# Designing a nanobody against a Burkholderia immunity protein

The target was immunity protein 70 of a polymorphic toxin system from Burkholderia.

Target sequence: MSVGVRVGSIVDEVGASSFFNSFFSTIWGLLEPKGPGTKYPVVSSEFYEGSVSAQHVEKALEELRAIREELKNFPPTAVIWDYEDRSKQPPWGSDISSDITSMSNYFVSSTGRDLFDLLIEAFDDAKQNKSDVAIEEV

Starting nanobody (both chains are numbered sequentially): EVQLVESGGGLVQAGGSLRLSCVASGIDISKELMAWYRQPPGNERDWVATIFGLNIRYADSVKGRFTVSRDNAKNTLYLQMNSLEPEDTATYYCWDDEYDIWGQGTLVTVSS

The two are predicted to dock like this:
Amino acid sequence: MSVGVRVGSIVDEVGASSFFNSFFSTIWGLLEPKGPGTKYPVVSSEFYEGSVSAQHVEKALEELRAIREELKNFPPTAVIWDYEDRSKQPPWGSDISSDITSMSNYFVSSTGRDLFDLLIEAFDDAKQNKSDVAIEEV
Amino acid sequence: EVQLVESGGGLVQAGGSLRLSCVASGIDISKELMAWYRQPPGNERDWVATIFGLNIRYADSVKGRFTVSRDNAKNTLYLQMNSLEPEDTATYYCWDDEYDIWGQGTLVTVSS
Repeated sequence: MSVGVRVGSIVDEVGASSFFNSFFSTIWGLLEPKGPGTKYPVVSSEFYEGSVSAQHVEKALEELRAIREELKNFPPTAVIWDYEDRSKQPPWGSDISSDITSMSNYFVSSTGRDLFDLLIEAFDDAKQNKSDVAIEEV
Repeated sequence: EVQLVESGGGLVQAGGSLRLSCVASGIDISKELMAWYRQPPGNERDWVATIFGLNIRYADSVKGRFTVSRDNAKNTLYLQMNSLEPEDTATYYCWDDEYDIWGQGTLVTVSS
């Protein structure tokens, strides 16, 4: 199943749901030692559950930027592909491009975009338009 | 019912080329995360390449020699293998992420 991020009439494709789950799993496992949603509740809980209300969009942006900064401290080999099943690996295993220098630039969408750039742009648009941000099947 | 069927394997001389096909049914592969793996005789299954939309990645051992492509009209994933070496001898499998399914495999034998 492929998913994207909707803001109003625009949908930005992210890619396979397993790939997007690895983004959340990495946040939970590396940045949230007290459990999922305990440090970045808008991104790692509300957004993960399917949508972020317009009134929480600015908080989501703050969280995304903080998450991106913290992930600079983790090597690409620290990825958590599936929080619920730690034996699961990315299809490429530990064979990681030299362009990927940390967990902050590890995630690249199916359309070739840096995932943090994609998400921050979508949430910035939502902030300006006073819109919700939703995850949907594409 | 979702099914993957590999074909195109065979016996080839070192330095030769083969094109493998993976025909999918029951799914639309155009948006799927898919991969090629290979299992050398007596060894574990190794990752070869992944296709994820426009994002294509290769194992170091095959970079520059193998190319993955997709024909959405035929619902078929391809692996073009050039400059084949005896070490490429393996059964080649295609895999689909969403359904976690494998084809039955196609044998490639590279003779020196």

All structures and binding effects described here were computed, not measured.

## Mutant 1: F52L, L54R, D97G

Together, F52L, L54R and D97G were predicted to weaken binding greatly, and the starting design remained the parent. In that design, binder Phe52 in CDR2 lay against target Gly15, Ala16, Phe19 and Ser110. Binder Leu54 made a backbone hydrogen bond with target Ser110, and Asp97 in CDR3 hydrogen-bonded to target Ser18. The mutant could not be placed reliably, so no single change could be blamed.

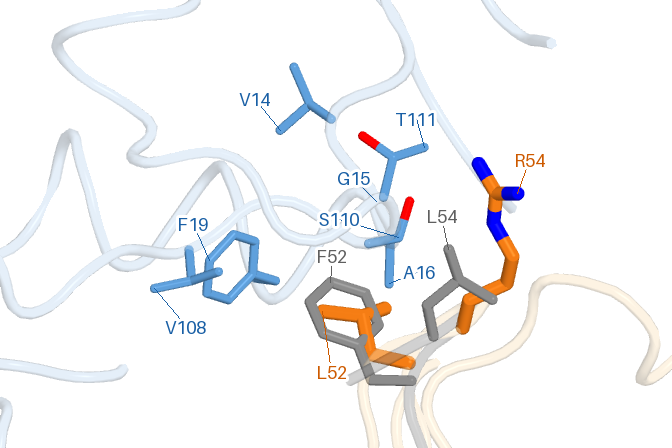
F52L and L54R near target Gly15, Ala16, Phe19 and Ser110, with old side chains gray, new ones orange and target residues blue. Only one of the repeated predictions is pictured each time, with dashes for its possible hydrogen bonds; some don't hold up in repeat predictions, and the text doesn't count them.

## Mutant 2: F52W, L54G

With F52W and L54G, the modelled interaction got weaker, and the parent stayed. Again the binding position was uncertain. Tryptophan may have been too bulky for the space Phe52 occupied, or glycine may have loosened the loop that bonded to target Ser110.

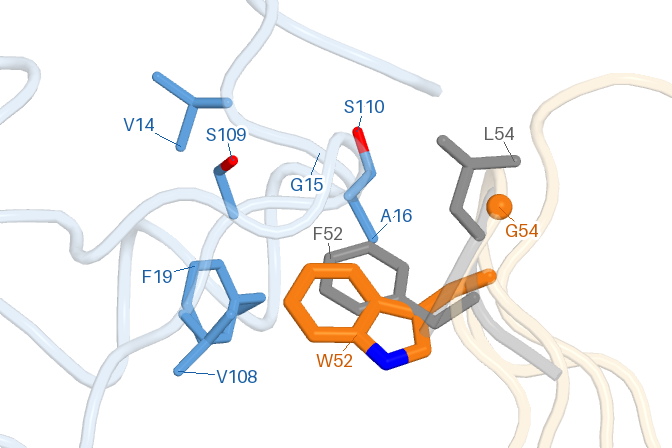
F52W and L54G beside target Gly15, Ala16, Phe19 and Ser110.

## Mutant 3: A59T

A59T was predicted to strengthen binding greatly and became the new parent. Binder Ala59 in CDR2 had only grazed Asp95 in a target loop, whereas Thr59 formed a hydrogen bond with it. A small hydroxyl-bearing side chain suits a nearby carboxylate, and this added bond probably explained the gain.

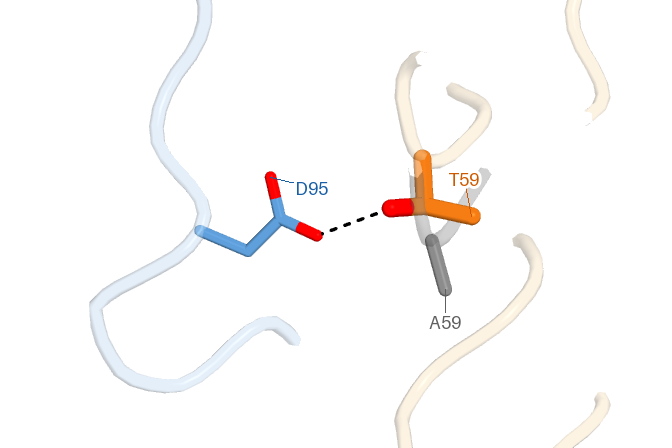
A59T next to target Asp95.

## Mutant 4: K31L, N55Y

The mutant carrying K31L and N55Y was far inferior by the score and was discarded. Binder Lys31 in CDR1 had made only slight contact with target Ser2 and Val138. Binder Asn55 in CDR2 had hydrogen-bonded to the backbone of target Val108 and Ser109 and rested on Ser110. No dependable structure emerged to show what replaced these contacts.

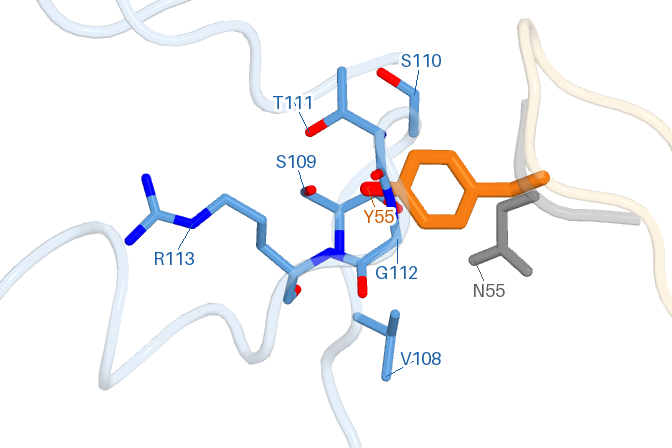
N55Y, overlaid on the parent's pose, near target Val108 through Arg113.

## Mutant 5: L33F, N55H, R57W

Combining L33F, N55H and R57W made the modelled interaction much weaker, leaving the parent unchanged. Binder Leu33 had packed against target Ala16, Asn55 had bonded to the target loop at Val108 and Ser109, and Arg57 had brushed target Trp92 and Ile100. Three new rings may have crowded the interface, but the mutant's placement was too uncertain to tell.

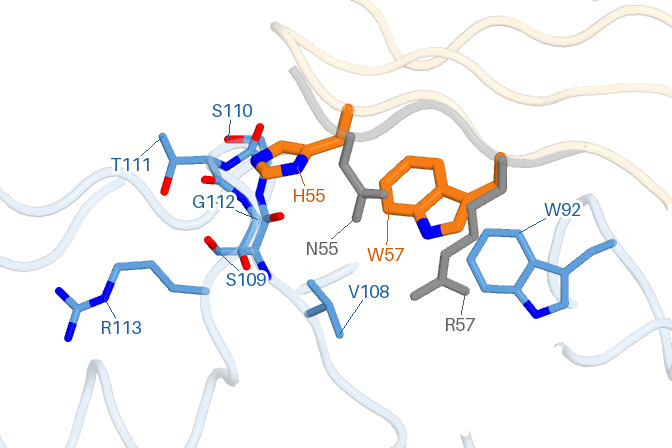
R57W and N55H, overlaid on the parent's pose, near target Trp92 and Val108 through Arg113.

## Mutant 6: K31L, F52Q

K31L with F52Q was superior by the score, and both changes were carried forward. Binder Leu31 settled against target Ser2 and Val138, which lysine had hardly reached. Binder Gln52 kept the phenylalanine's packing against target Gly15, Phe19 and Ser110, lost that against Ser109, and hydrogen-bonded to the backbone of Ala16. An amide can satisfy a strand's polar backbone in a way a phenyl ring cannot, although this mutant alone did not separate the two changes.

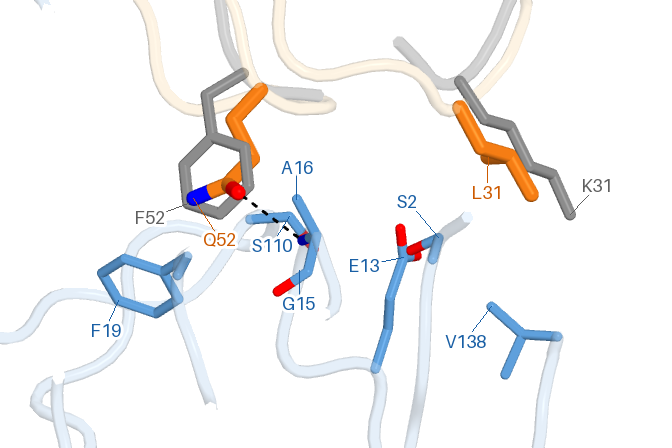
F52Q and K31L with target Ser2, Gly15, Ala16, Phe19, Ser110 and Val138.

## Mutant 7: L31F, D97E

L31F and D97E were predicted to weaken binding sharply, and neither was kept. Binder Phe31 lost the leucine's contact with target Val138 and only skimmed Ser2 and Glu13. Binder Glu97 still hydrogen-bonded to target Ser18, and binder Lys63 gained a bond to target Ser97. The poorer packing at position 31 was a plausible cause, though the longer acid at 97 may also have mattered.

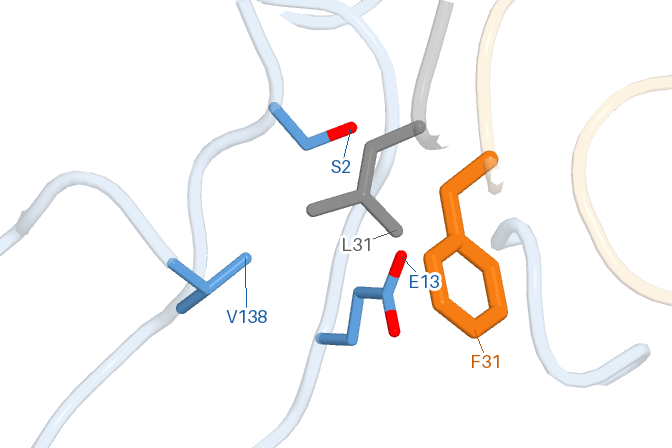
L31F near target Ser2, Glu13 and Val138.

## Mutant 8: N55Y

The modelled interaction got stronger with N55Y, and this mutant became the parent. Binder Tyr55 gave up the asparagine's hydrogen bond to the backbone of target Val108 but kept the backbone-to-backbone bond with Ser110. It lay across target Val108, Ser110 and Gly112, and this broader packing probably outweighed the lost bond.

This sequence differed from mutant 4 only in having Gln52 instead of Phe52. The value of Tyr55 therefore seemed to depend on its CDR2 neighbor.

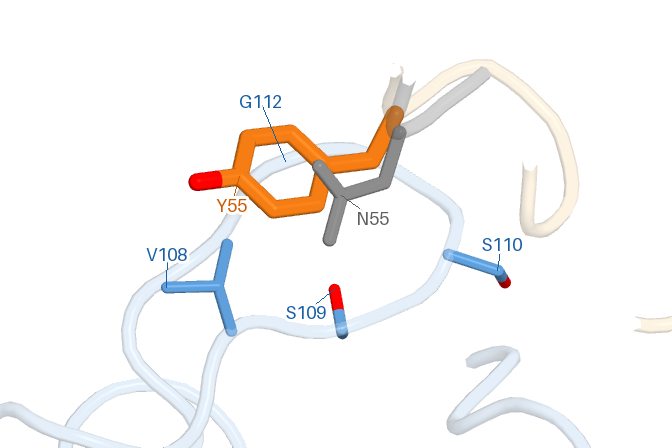
N55Y beside target Val108, Ser109, Ser110 and Gly112.

## Mutant 9: L31W

L31W was far inferior by the score, so leucine stayed. Binder Trp31 packed against target Ser2 and Glu13 but no longer against Val138. As with phenylalanine, the ring seemed to fit this site poorly, and here no other change shared the blame.

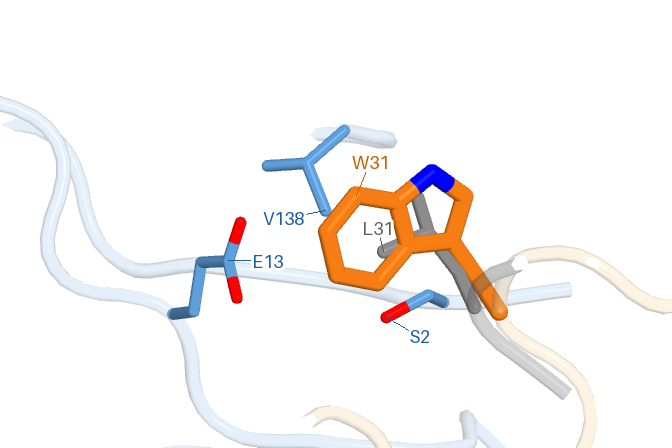
L31W near target Ser2, Glu13 and Val138.

## Mutant 10: L54Y, D97T

With L54Y and D97T, the modelled interaction became much weaker, and the parent was retained. Binder Tyr54 preserved the backbone bond with target Ser110, but Thr97 lost the hydrogen bond to target Ser18 and leaned on Pro91 instead. Other contacts shifted too: binder Glu98 switched its bond from target Met1 to Ser18, and binder Leu33 gained contact with target Pro91 while Trp47 lost it. This rearrangement suggested that Asp97 had helped hold the interface in register, although L54Y could have contributed.

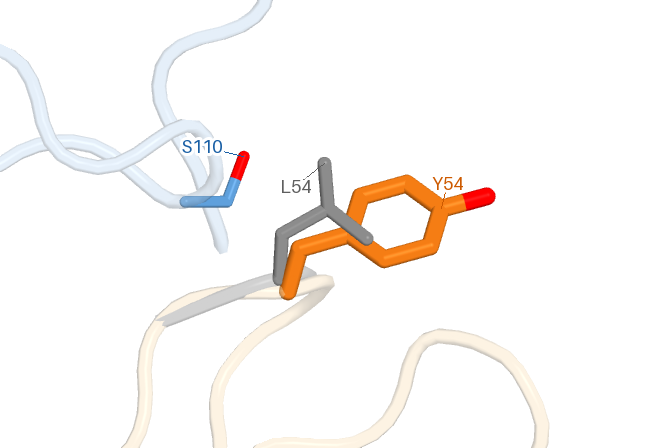
L54Y next to target Ser110.

## Mutant 11: D28S, E32A, L54E

D28S, E32A and L54E together were predicted to strengthen binding, and all three entered the parent. In CDR1, position 28 had no lasting target contact before or after, and Ala32 lost the glutamate's faint contact with target Met1. Binder Glu54 made the same backbone bond with target Ser110 as leucine had. Meanwhile, binder Leu31 gained a backbone hydrogen bond to target Ser2. Removing two acids may have let CDR1 settle, but the contacts did not single out any change.

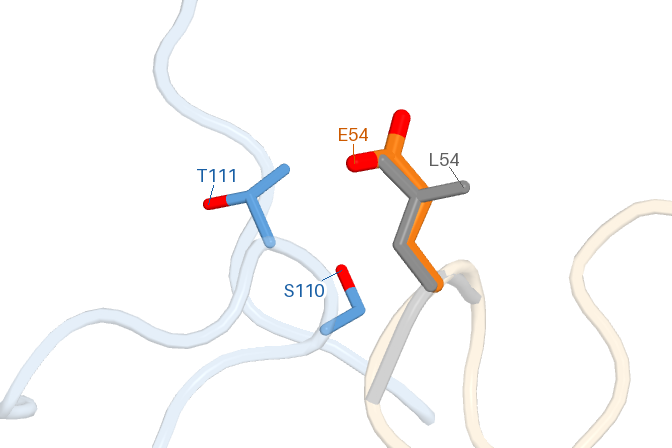
L54E beside target Ser110 and Thr111.

## Mutant 12: T50E, Y55F, T59D

The set T50E, Y55F and T59D was much inferior by the score and was dropped. The mutant had no trustworthy bound structure. Chemically, Asp59 put a negative charge where binder Thr59 had bonded to target Asp95, and Glu50 put another where Thr50 had packed against target Trp92. Either could have been costly, which left the effect of removing the Tyr55 hydroxyl unknown.

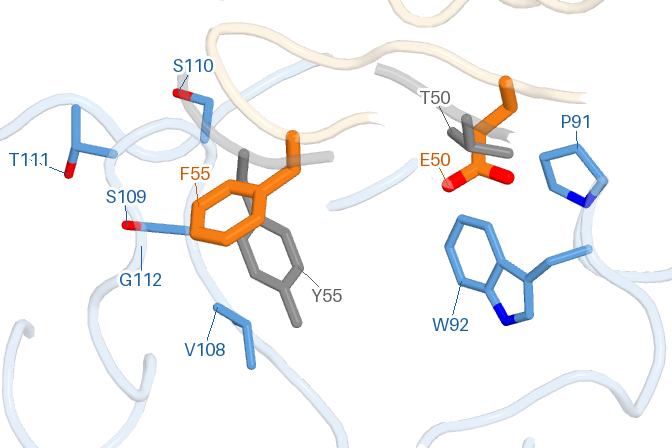
Y55F and T50E near target Pro91, Trp92 and Val108 through Gly112.

## Mutant 13: L31K

L31K left predicted binding about the same, and the parent kept leucine. Binder Lys31 traded the packing against target Ser2 and Val138, and the backbone bond to Ser2, for a salt bridge with target Glu13. The two arrangements appeared to be worth about as much. This hinted that F52Q had supplied most of the gain in mutant 6, although the background had since changed.

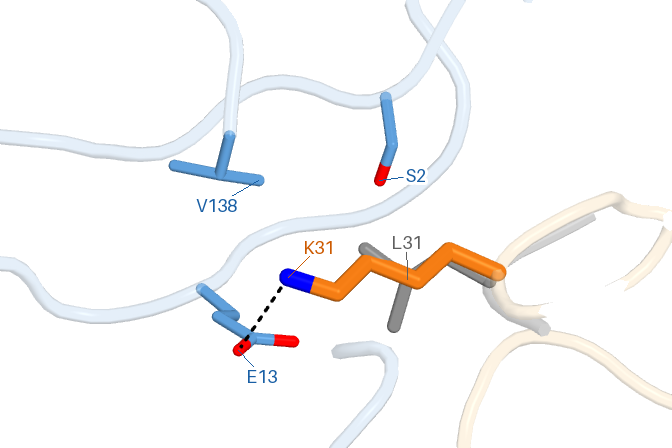
L31K near target Ser2, Glu13 and Val138.

## Mutant 14: L33I, T50I, G53N

Introducing L33I, T50I and G53N was predicted to weaken binding severely, so the parent stood. Binder Leu33 and Thr50 had packed against target Ala16 and Trp92, respectively, while Gly53 had just reached target Ser110. Altered branching or the loss of glycine's flexibility could have disturbed the fit, but without a reliable structure the cause stayed open.

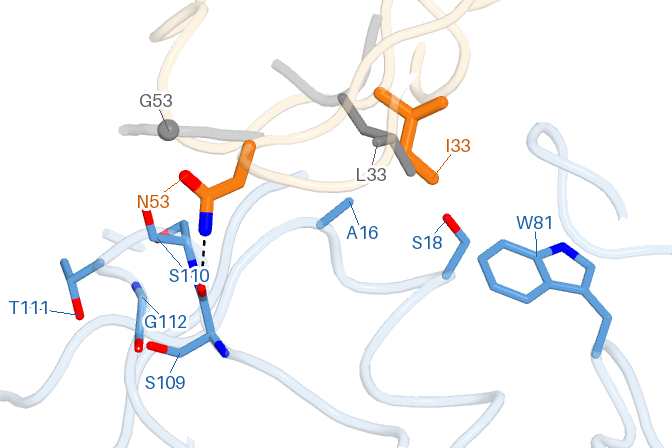
L33I and G53N near target Ala16, Ser18, Trp81 and Ser110.

## Mutant 15: D97N

D97N alone made the modelled interaction far weaker and was rejected. Binder Asp97 had hydrogen-bonded to Ser18 in a target helix, and the asparagine mutant could not be positioned with confidence. Because the two side chains are nearly the same size, the charged carboxylate was probably important. Every mutant that replaced Asp97 had fared poorly, including the one with glutamate, so length may have mattered too.

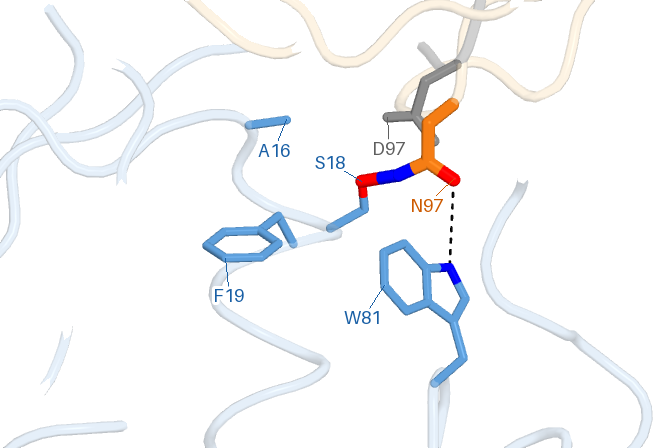
D97N near target Ala16, Ser18, Phe19 and Trp81.

## Mutant 16: L31E, Y55S, E98M

L31E, Y55S and E98M gave a mutant far inferior by the score, and none was adopted. Binder Glu31 kept the backbone bond to target Ser2 but lost the leucine's packing and sat near the like-charged target Glu13. Binder Ser55 held on to target Ser110 but no longer covered Val108 or Gly112. Binder Met98 lost the hydrogen bond to the backbone of target Met1. Each change plausibly cost something.

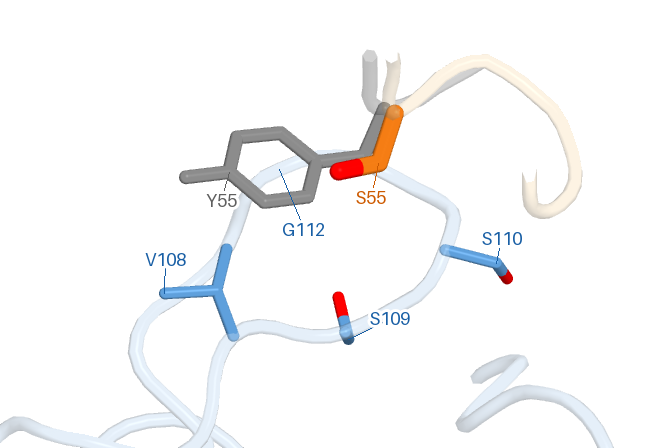
Y55S beside target Val108, Ser109, Ser110 and Gly112.

## Mutant 17: Q52F, Y55N

Q52F and Y55N, which restored two starting residues, were predicted to weaken binding greatly, and the parent was kept. Binder Phe52 packed against target Gly15, Ala16, Phe19, Ser109 and Ser110 but could not make the glutamine's hydrogen bond to Ala16. Binder Asn55 bonded to the backbone of target Ser109 and Ser110 yet lost the packing against Val108 and Gly112. The result supported Gln52 and Tyr55 as a pair.

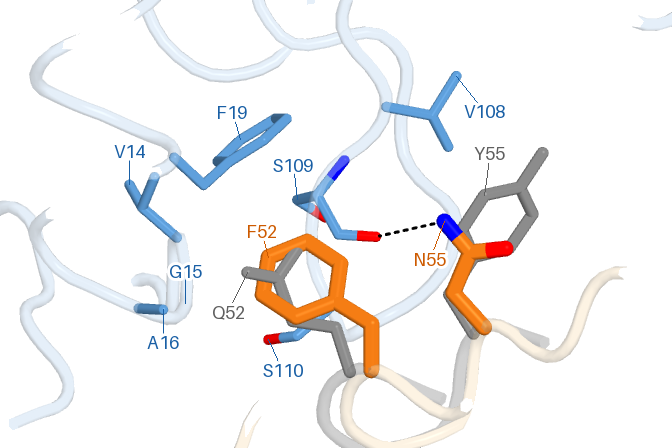
Q52F and Y55N with target Gly15, Ala16, Phe19 and Val108 through Ser110.

## The final design and what the target favors

Mutant 11 was the best design overall, carrying D28S, K31L, E32A, F52Q, L54E, N55Y and A59T. It was far superior to the start by the score, and its interface was predicted with confidence.

Final sequence: EVQLVESGGGLVQAGGSLRLSCVASGISISLALMAWYRQPPGNERDWVATIQGEYIRYTDSVKGRFTVSRDNAKNTLYLQMNSLEPEDTATYYCWDDEYDIWGQGTLVTVSS

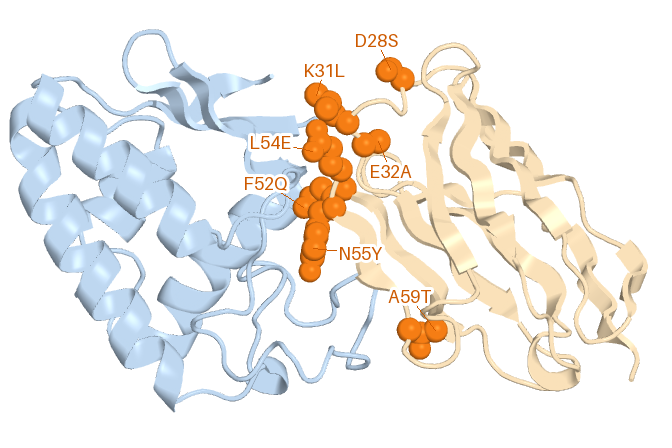
The whole final complex, with the target pale blue, the binder pale orange and side chains that differ from the start as orange spheres.

The predictions favored three polar anchors on the binder: a small hydroxyl at 59 for target Asp95, an amide at 52 for the backbone of target Ala16, and aspartate at 97 for target Ser18. Alongside Gln52, they favored tyrosine at 55 to cover target Val108, Ser110 and Gly112. Position 54 bound target Ser110 through its backbone, so its side-chain preference was less clear. Position 31 accepted either leucine against target Ser2 and Val138 or lysine paired with target Glu13.

Other binder contacts persisted from the start, though none was tested alone. Tyr37, Trp47, Thr50, Arg57 and Trp95 engaged the target loop at Pro91 and Trp92, Leu33 met target Ala16, and Glu98 bonded to target Met1.

The predictions argued most directly against a bulky ring at binder position 31, loss of the Asp97 carboxylate, and Tyr55 combined with Phe52. More tentatively, since these came with other changes, they disfavored acids facing target Glu13, Trp92 or Asp95.